# Tuning a minibinder against a Halobacteriales protein

The target was the bacterioopsin transcriptional activator GAF and HTH associated domain-containing protein from Halobacteriales.

Target sequence: MSVIAEFKVPAEALALSETLEQTPEMIVEIERVVAHDDDRVMPYFWGRGGDYTEFEAAIDNDPSTQSVMKLDEYEDGTLYRAEWTQNIESIVYAYLEVGATILEATGRTDNWELRMRFDTEDLVADFRNYCREKNIPYELLRLYHPSEPKGGGQYGLSPK

Starting minibinder sequence: HESDAHKAELSRELGLEQVPEIEDPAEREAALRAALDKLAEIVAARPEYFIAAVMGQSDLQRLYERHGVEMDDRLFDRILADGWAAYTQ

Predicted structure:
Amino acid sequence: MSVIAEFKVPAEALALSETLEQTPEMIVEIERVVAHDDDRVMPYFWGRGGDYTEFEAAIDNDPSTQSVMKLDEYEDGTLYRAEWTQNIESIVYAYLEVGATILEATGRTDNWELRMRFDTEDLVADFRNYCREKNIPYELLRLYHPSEPKGGGQYGLSPK
Amino acid sequence: HESDAHKAELSRELGLEQVPEIEDPAEREAALRAALDKLAEIVAARPEYFIAAVMGQSDLQRLYERHGVEMDDRLFDRILADGWAAYTQ
């Protein structure tokens, strides 16, 4: 039975640590991490709440991304597509090894909160062991089955 | 905004608002799975819906979770990859 595990990790362990530090008012929300060709990831993410000019300048110089494209702009956020560089492969590799899916990731200032689906609870333990072996600090925040609501009611597909 | 309108239209074409109204759990699961097949058809035929599909992916994932159904991640990732290729032409 699959499980959802929510982790908090340092920004250095995933992506955009320099960008998040330089633009602390920006909240970055990654729409599902997509892995192709084993270790390639083509993430879509939102930037919300901060200064988009500062954010875009910072991200252009961030070593964790190879390319970033702005897809669309709204009053409450801008949608981007990025390719990650090899420099962030350690935690991406761990999730690919255990066959987990990153369903959502929210980045602020110095950390990411990751919502991940694992095929079994044993695979969560494998991911935690990998983090310990690689000296990636982490905090397990919640562990639950996918059918259990996580606070507040969520309905439909309308984000606004 | 054009992408918001496409997202609303996509939700209607996929029948997602009707999913909670289906009483039989097996029929509800089938409707969710058919919605993903329909999404593939729509994005392939009308690449302008690609952004709407990206915008809606977290909400769609949460709809599956709410009804205890695992989304076919490989199919969804293929839809987005093919959609990106068509969108950037």

All structures and outcomes described here came from computation, not from experimental measurement.

## Trial 1: K7→S, L16→K and E65→Q

In the predictions, the variant with K7→S, L16→K and E65→Q behaved as a weaker binder than the starting design. Binder E65, on helix 4, had formed a salt bridge with target R115. The neutral glutamine rested against target L103 instead, and the binder shifted. Positions 7 and 16 had no lasting contact before or after, so the lost bridge was a plausible cause, though it was not isolated. The starting design remained the template, the best design so far and the basis for the next trial.

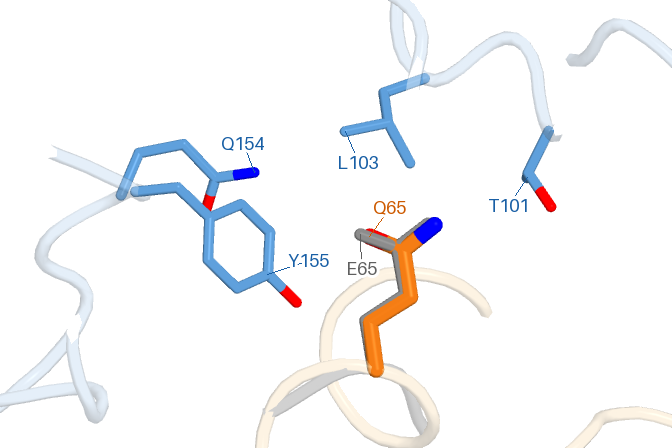
E65→Q near target T101 and L103, with the old binder overlaid on the new pose, the old side chain in gray, the new one in orange and target residues in blue. In every panel, a dashed line is a polar contact in that particular model; some don't hold up in repeat predictions, and the text doesn't count them.

## Trial 2: D59→W

For the D59→W variant, expected binding was on par with the template's. The aspartate on helix 4 had only grazed target G156, and tryptophan found no stable partner, so its large ring apparently had nothing to add. The change was not kept.

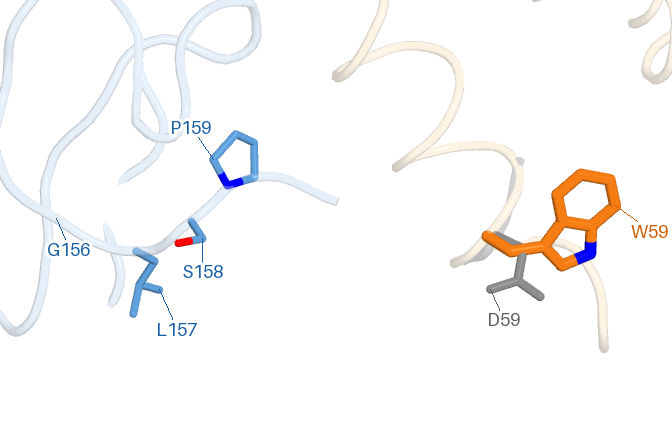
D59→W with target G156, L157, S158 and P159.

## Trial 3: S58→L

With S58→L, predicted affinity stayed about level with the template's. Serine had hydrogen-bonded to target E31, whereas leucine lay against target E31 and E104. The added packing may have offset the missing hydrogen bond. The template kept its serine.

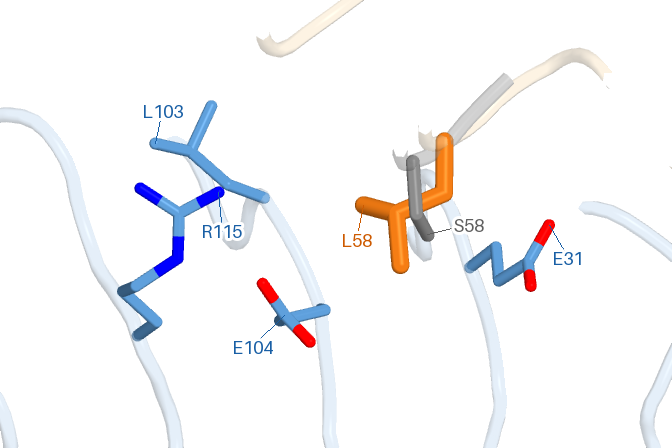
S58→L beside target E31, L103, E104 and R115.

## Trial 4: F50→L, Q61→L and E70→H

Together, F50→L, Q61→L and E70→H were predicted to roughly preserve the template's affinity. Binder L50 kept little of the phenylalanine's contact with target Y44, position 61 moved from target L103 to R32, and loop residue H70 brushed target R117 and D119. Elsewhere, binder Q57 gained a hydrogen bond to target R32, and binder R74 a salt bridge to target D37. Gains and losses may have cancelled, and none of the changes was adopted.

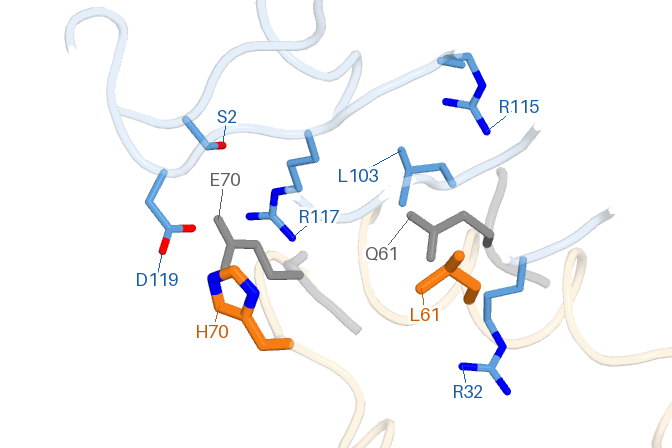
Q61→L and E70→H among target R32, L103, R117 and D119.

## Trial 5: E70→K

In models of the complex, the E70→K variant bound about as favorably as the template. The loop glutamate had no regular partner, while lysine formed a salt bridge with target D119. An exposed ion pair competes with water, which may be why this one brought no clear benefit. E70 stayed.

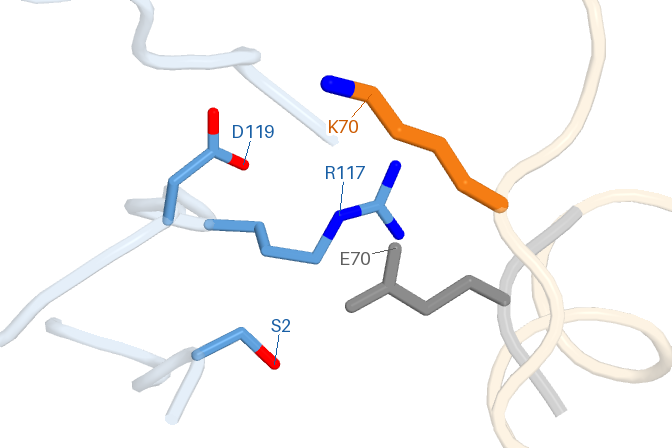
E70→K near target S2, R117 and D119.

## Trial 6: W84→V

W84→V sent predicted binding sharply downward from the template's. The tryptophan on helix 5 had covered target M69, L71 and R81. Valine touched target Y44 and R81 but no longer reached M69 or L71, and binder I51 also lost its contact with target L71. A small, branched side chain probably could not fill this site, and the change was discarded.

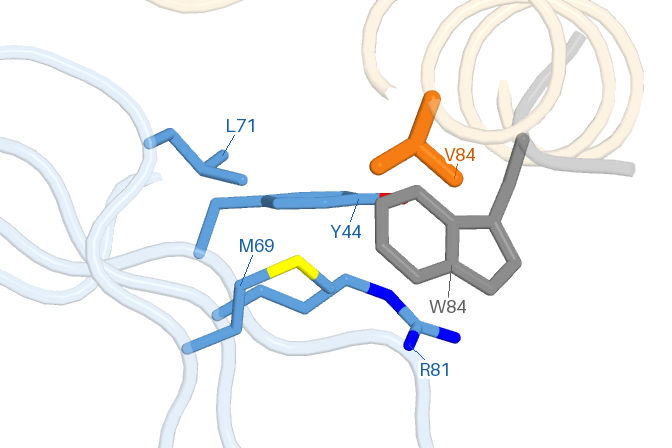
W84→V against target Y44, M69, L71 and R81.

## Trial 7: M55→R

Variant M55→R behaved as an improved binder over the template in the calculations. Like methionine, arginine lay against target W46 and Y74. Binder E70 gained a salt bridge to target R117, while binder S3 lost its hydrogen bond to target D72 and its packing against target Y74. These contacts offered no clear explanation, although arginine's flat, charged tip may suit the aromatic rings. This variant became the template.

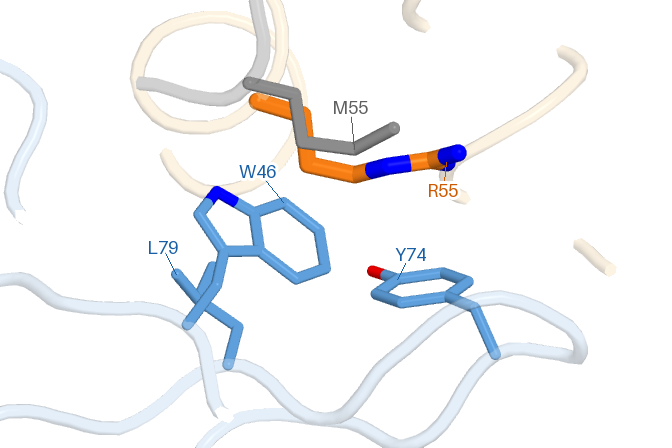
M55→R beside target W46, Y74 and L79.

## Trial 8: I51→N, Q57→G and S58→A

For the variant with I51→N, Q57→G and S58→A, expected binding was far weaker than the template's. Binder I51 had rested on target L71, Q57 on target E31 and R32, and S58 lightly on target E31 and E104. The variant could not be placed reliably, leaving its contacts unknown. A polar group facing leucine and a helix-loosening glycine could each have hurt. The template was unchanged.

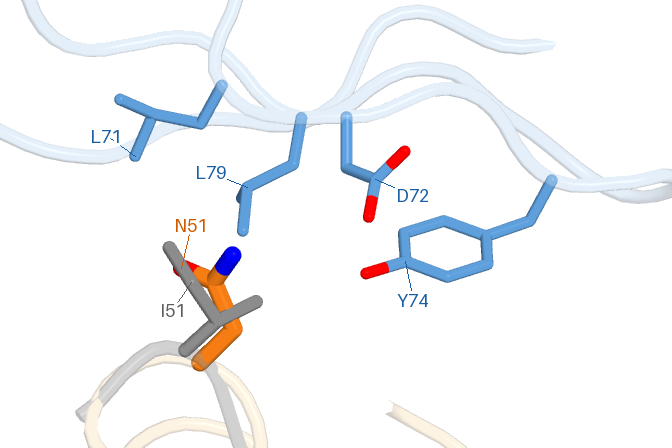
I51→N near target L71, D72, Y74 and L79, with the variant overlaid on the earlier design's pose.

## Trial 9: E65→K

With E65→K, predicted affinity was greatly diminished versus the template's. The salt bridge to target R115 disappeared, and lysine only skimmed target L103 and R117. As the binder shifted, its Q61 left target L103 and its R62 lost a salt bridge to target E104. Together with trial 1, this suggested that the arginine-bearing patch favors an acidic partner at position 65. Glutamate was retained.

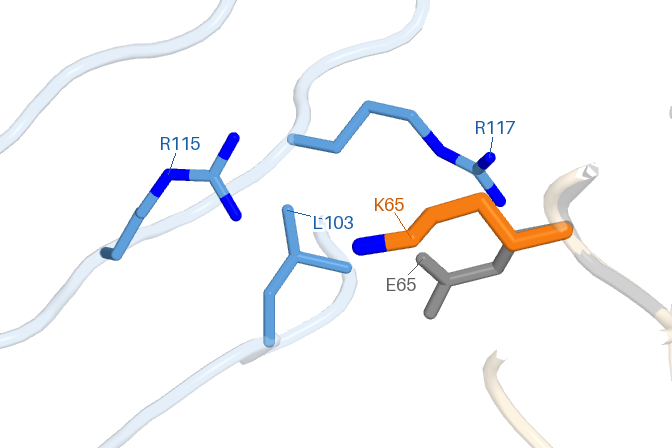
E65→K near target L103, R115 and R117, with the old binder overlaid on the new pose.

## Trial 10: S3→L

Compared with the template, S3→L was predicted to reduce affinity. In the template, this helix 1 serine hydrogen-bonded to target Y74. Leucine instead pressed against target D72 and Y74, and binder H1 lost its contact with that tyrosine. A small polar group probably suited this partly charged spot better than a bulky hydrocarbon, and S3 stayed.

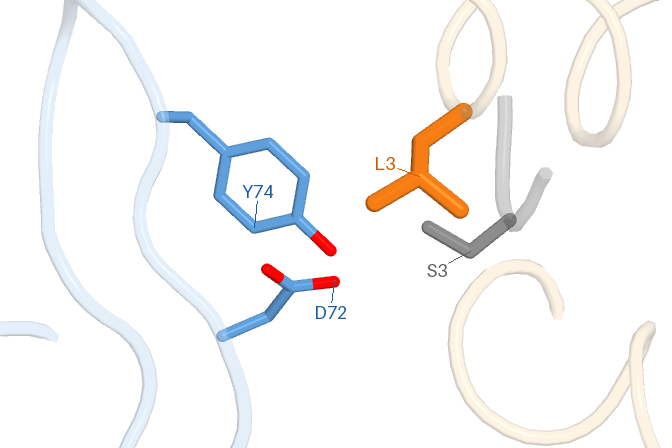
S3→L beside target D72 and Y74.

## Trial 11: W84→Y

In the modelled complex, the W84→Y variant bound more favorably than the template. Tyrosine gave up target L71 but held on to M69 and R81. New hydrogen bonds linked binder S58 to target E31 and binder D73 to target R32, both involving backbone, and binder Q61 to target R117, although D73 lost contact with target V34.

Unlike valine, tyrosine kept an aromatic ring that reached target M69, and being slimmer than tryptophan may have let the binder settle better. Y84 joined R55 in the template.

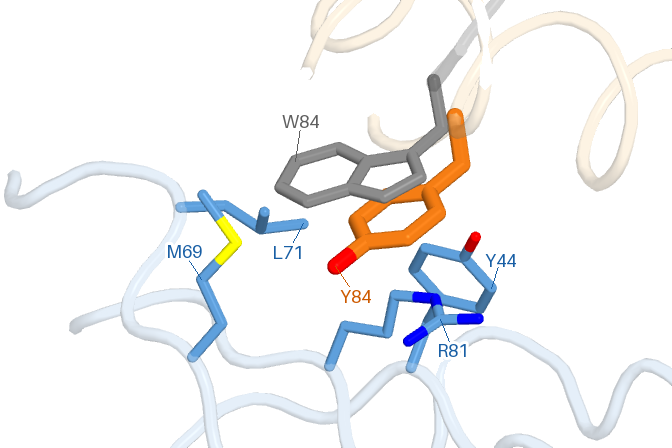
W84→Y against target Y44, M69, L71 and R81.

## Trial 12: V54→A, D77→E and L80→D

V54→A, D77→E and L80→D together moved predicted binding steeply downward from the template's. In a shifted pose, binder A54 kept target Y44 and gained a backbone hydrogen bond to R32, but lost L79. Binder D77 had engaged target R32, V34 and A35, whereas E77 only leaned on target H36. Binder D80 kept the leucine's contact with target V34 and added salt bridges to target R32 and R81 and a hydrogen bond to Y44.

Meanwhile, binder R55 lost target W46, and binder Q57 and S58 lost contacts with target E31. The new polar links apparently could not repay the disrupted fit. The set was dropped.

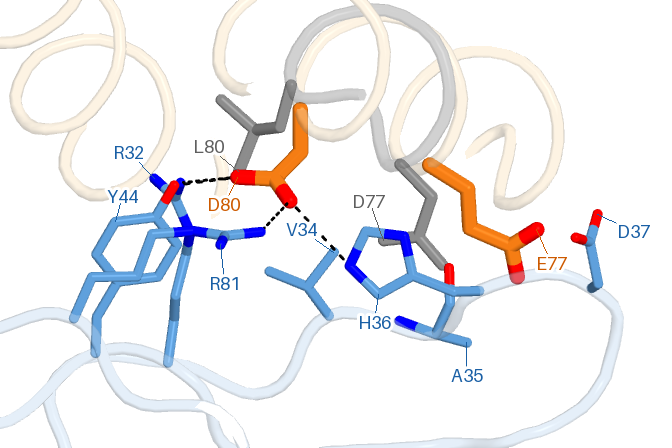
L80→D and D77→E among target R32, V34, H36, Y44 and R81, with the old binder overlaid on the new pose.

## Trial 13: H67→Y

Variant H67→Y behaved as roughly equivalent to the template in predicted binding. Histidine had made glancing contact with target P149, and tyrosine made none that lasted, suggesting that this position contributed little. The template kept H67.

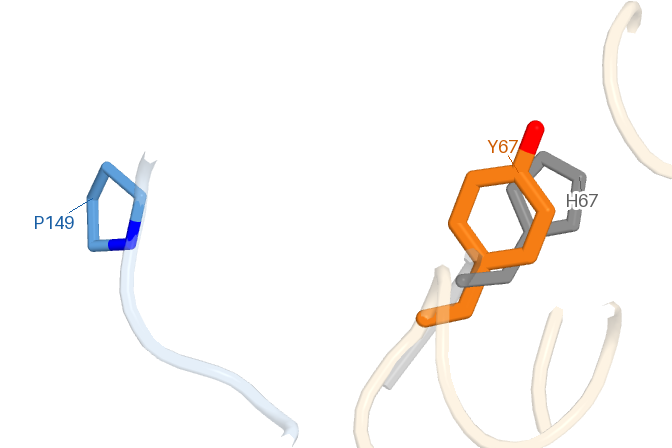
H67→Y near target P149.

## Trial 14: Q57→K, D77→N and R78→Q

For the variant with Q57→K, D77→N and R78→Q, binding was expected to be much weaker than the template's. Binder Q57 had lain against target E31 and R32, D77 had formed a salt bridge with target R32, and R78 had touched target H36. No trustworthy arrangement emerged for the variant. Adding a positive charge near target R32 while removing a negative one may have been costly, but no change was tested alone. None was kept.

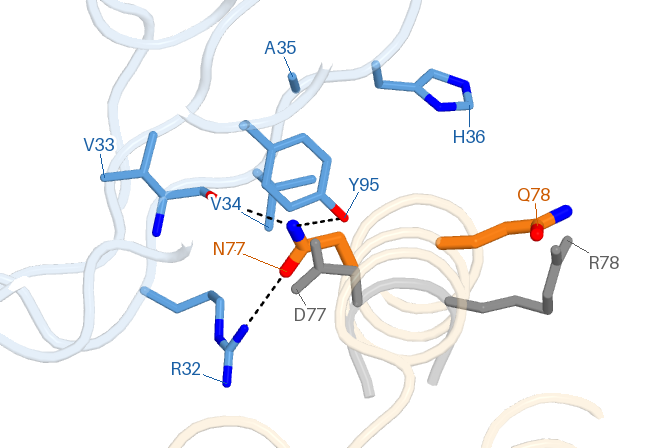
D77→N and R78→Q near target R32, V34, A35 and H36.

## Trial 15: H1→S, Q61→R and A81→I

With H1→S, Q61→R and A81→I, predicted affinity improved over the template's. Binder A81 had touched only target H36, while isoleucine also reached target V34. Binder S1 retained just a trace of the histidine's contact with target Y74. Binder R61 stayed on target L103 but lost the hydrogen bond to target R117 and brought its positive charge near target R32 and R117. Binder Q57 also lost packing with target E31, R62 its bridge to target E104, and D73 its contact with target T101.

Extra hydrophobic packing at position 81 might have outweighed these costs, but the contacts did not settle which change helped. All three entered the template.

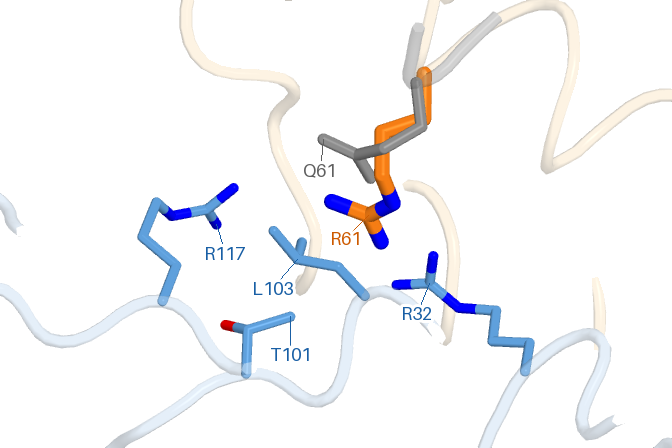
Q61→R among target R32, T101, L103 and R117.

## Trial 16: R55→E, S58→V and E65→T

The combination of R55→E, S58→V and E65→T was predicted to reduce affinity greatly compared with the template. Binder R55 had sat against target W46 and hydrogen-bonded to Y74, binder S58 had hydrogen-bonded to target E31, and binder E65 had engaged target R115 and S147. The variant's placement was too uncertain to read new contacts. Losing R55 and E65 plausibly hurt, given trials 7 and 9, but the effects could not be separated. The template stood.

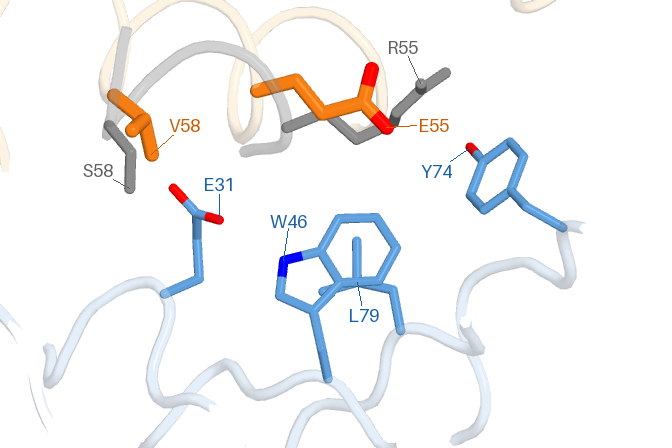
R55→E and S58→V near target E31, W46, Y74 and L79, with the variant overlaid on the earlier design's pose.

## Trial 17: R61→Q, I81→A and Y84→W

The changes R61→Q, I81→A and Y84→W restored three starting residues, and in the models this variant bound far less favorably than the template. Binder Q61 still touched target L103 and W84 regained target L71, but A81 lost the isoleucine's contacts with target V34 and H36. Binder Q57 lost hydrogen bonds to target E31 and R32, as did S58 through backbone to E31. Binder R62 recovered its bridge to target E104 but sat near the like-charged target R115. The result was consistent with trials 11 and 15 without isolating any one change, and the reversions were rejected.

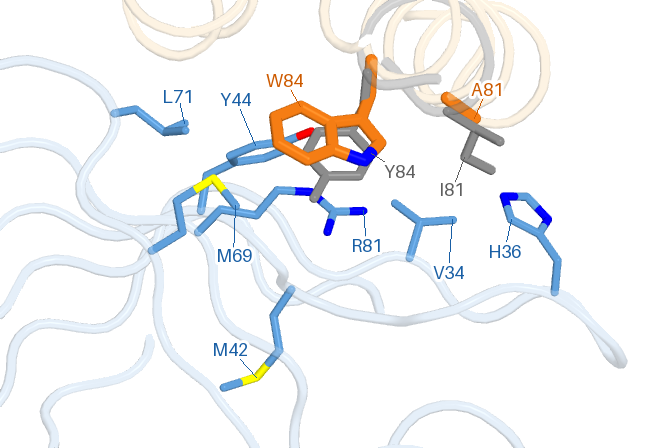
Y84→W and I81→A with target V34, H36, M69, L71 and R81.

## The best design and what the target favors

The best design came from trial 15 and carried H1→S, M55→R, Q61→R, A81→I and W84→Y. It was predicted to bind far better than the starting design, with a confidently modelled interface.

Final sequence: SESDAHKAELSRELGLEQVPEIEDPAEREAALRAALDKLAEIVAARPEYFIAAVRGQSDLRRLYERHGVEMDDRLFDRILIDGYAAYTQ

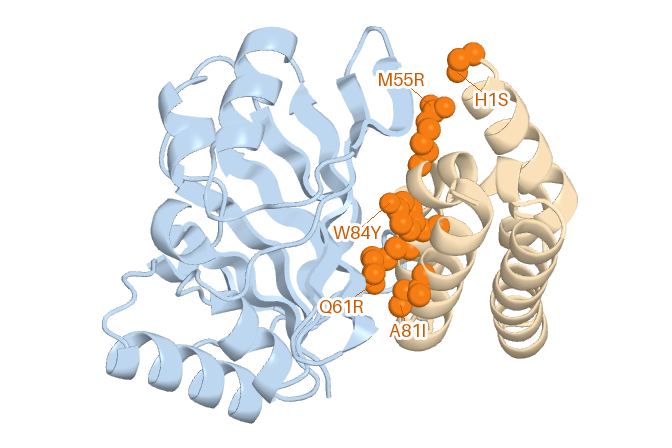
The whole final complex, with the target in pale blue, the binder in pale orange and side chains that differ from the start as orange spheres.

The predictions favored a binder that laid helices 4 and 5 across the target's strands. On helix 4, hydrophobic F50, I51 and V54 covered target Y44, L71 and L79, while on helix 5, L80 and I81 covered target V34 and H36. Two preferences were established by single changes: arginine over methionine at binder position 55, against target W46 and Y74, and an aromatic ring at position 84, best as tyrosine, against target M69 and R81.

The models also favored acidic partners for the target's arginines, with binder E65 facing target R115, D73 facing target R32 and R117, and D77 facing target R32. Polar binder residues Q57 and S58 hydrogen-bonded to target E31, although leucine was tolerated at 58, and a small hydroxyl at position 3 suited target Y74. The substitutions tried at binder positions 59, 67 and 70 made little difference.

The predictions argued most directly against lysine at binder position 65, valine at 84 and leucine at 3. Grouped changes that put polar residues at 51 or 80, or removed the charge at 77, also fared poorly, though their individual costs remained unknown. Overall, the predictions favored preserving the hydrophobic fit and the acidic anchors over simply adding salt bridges.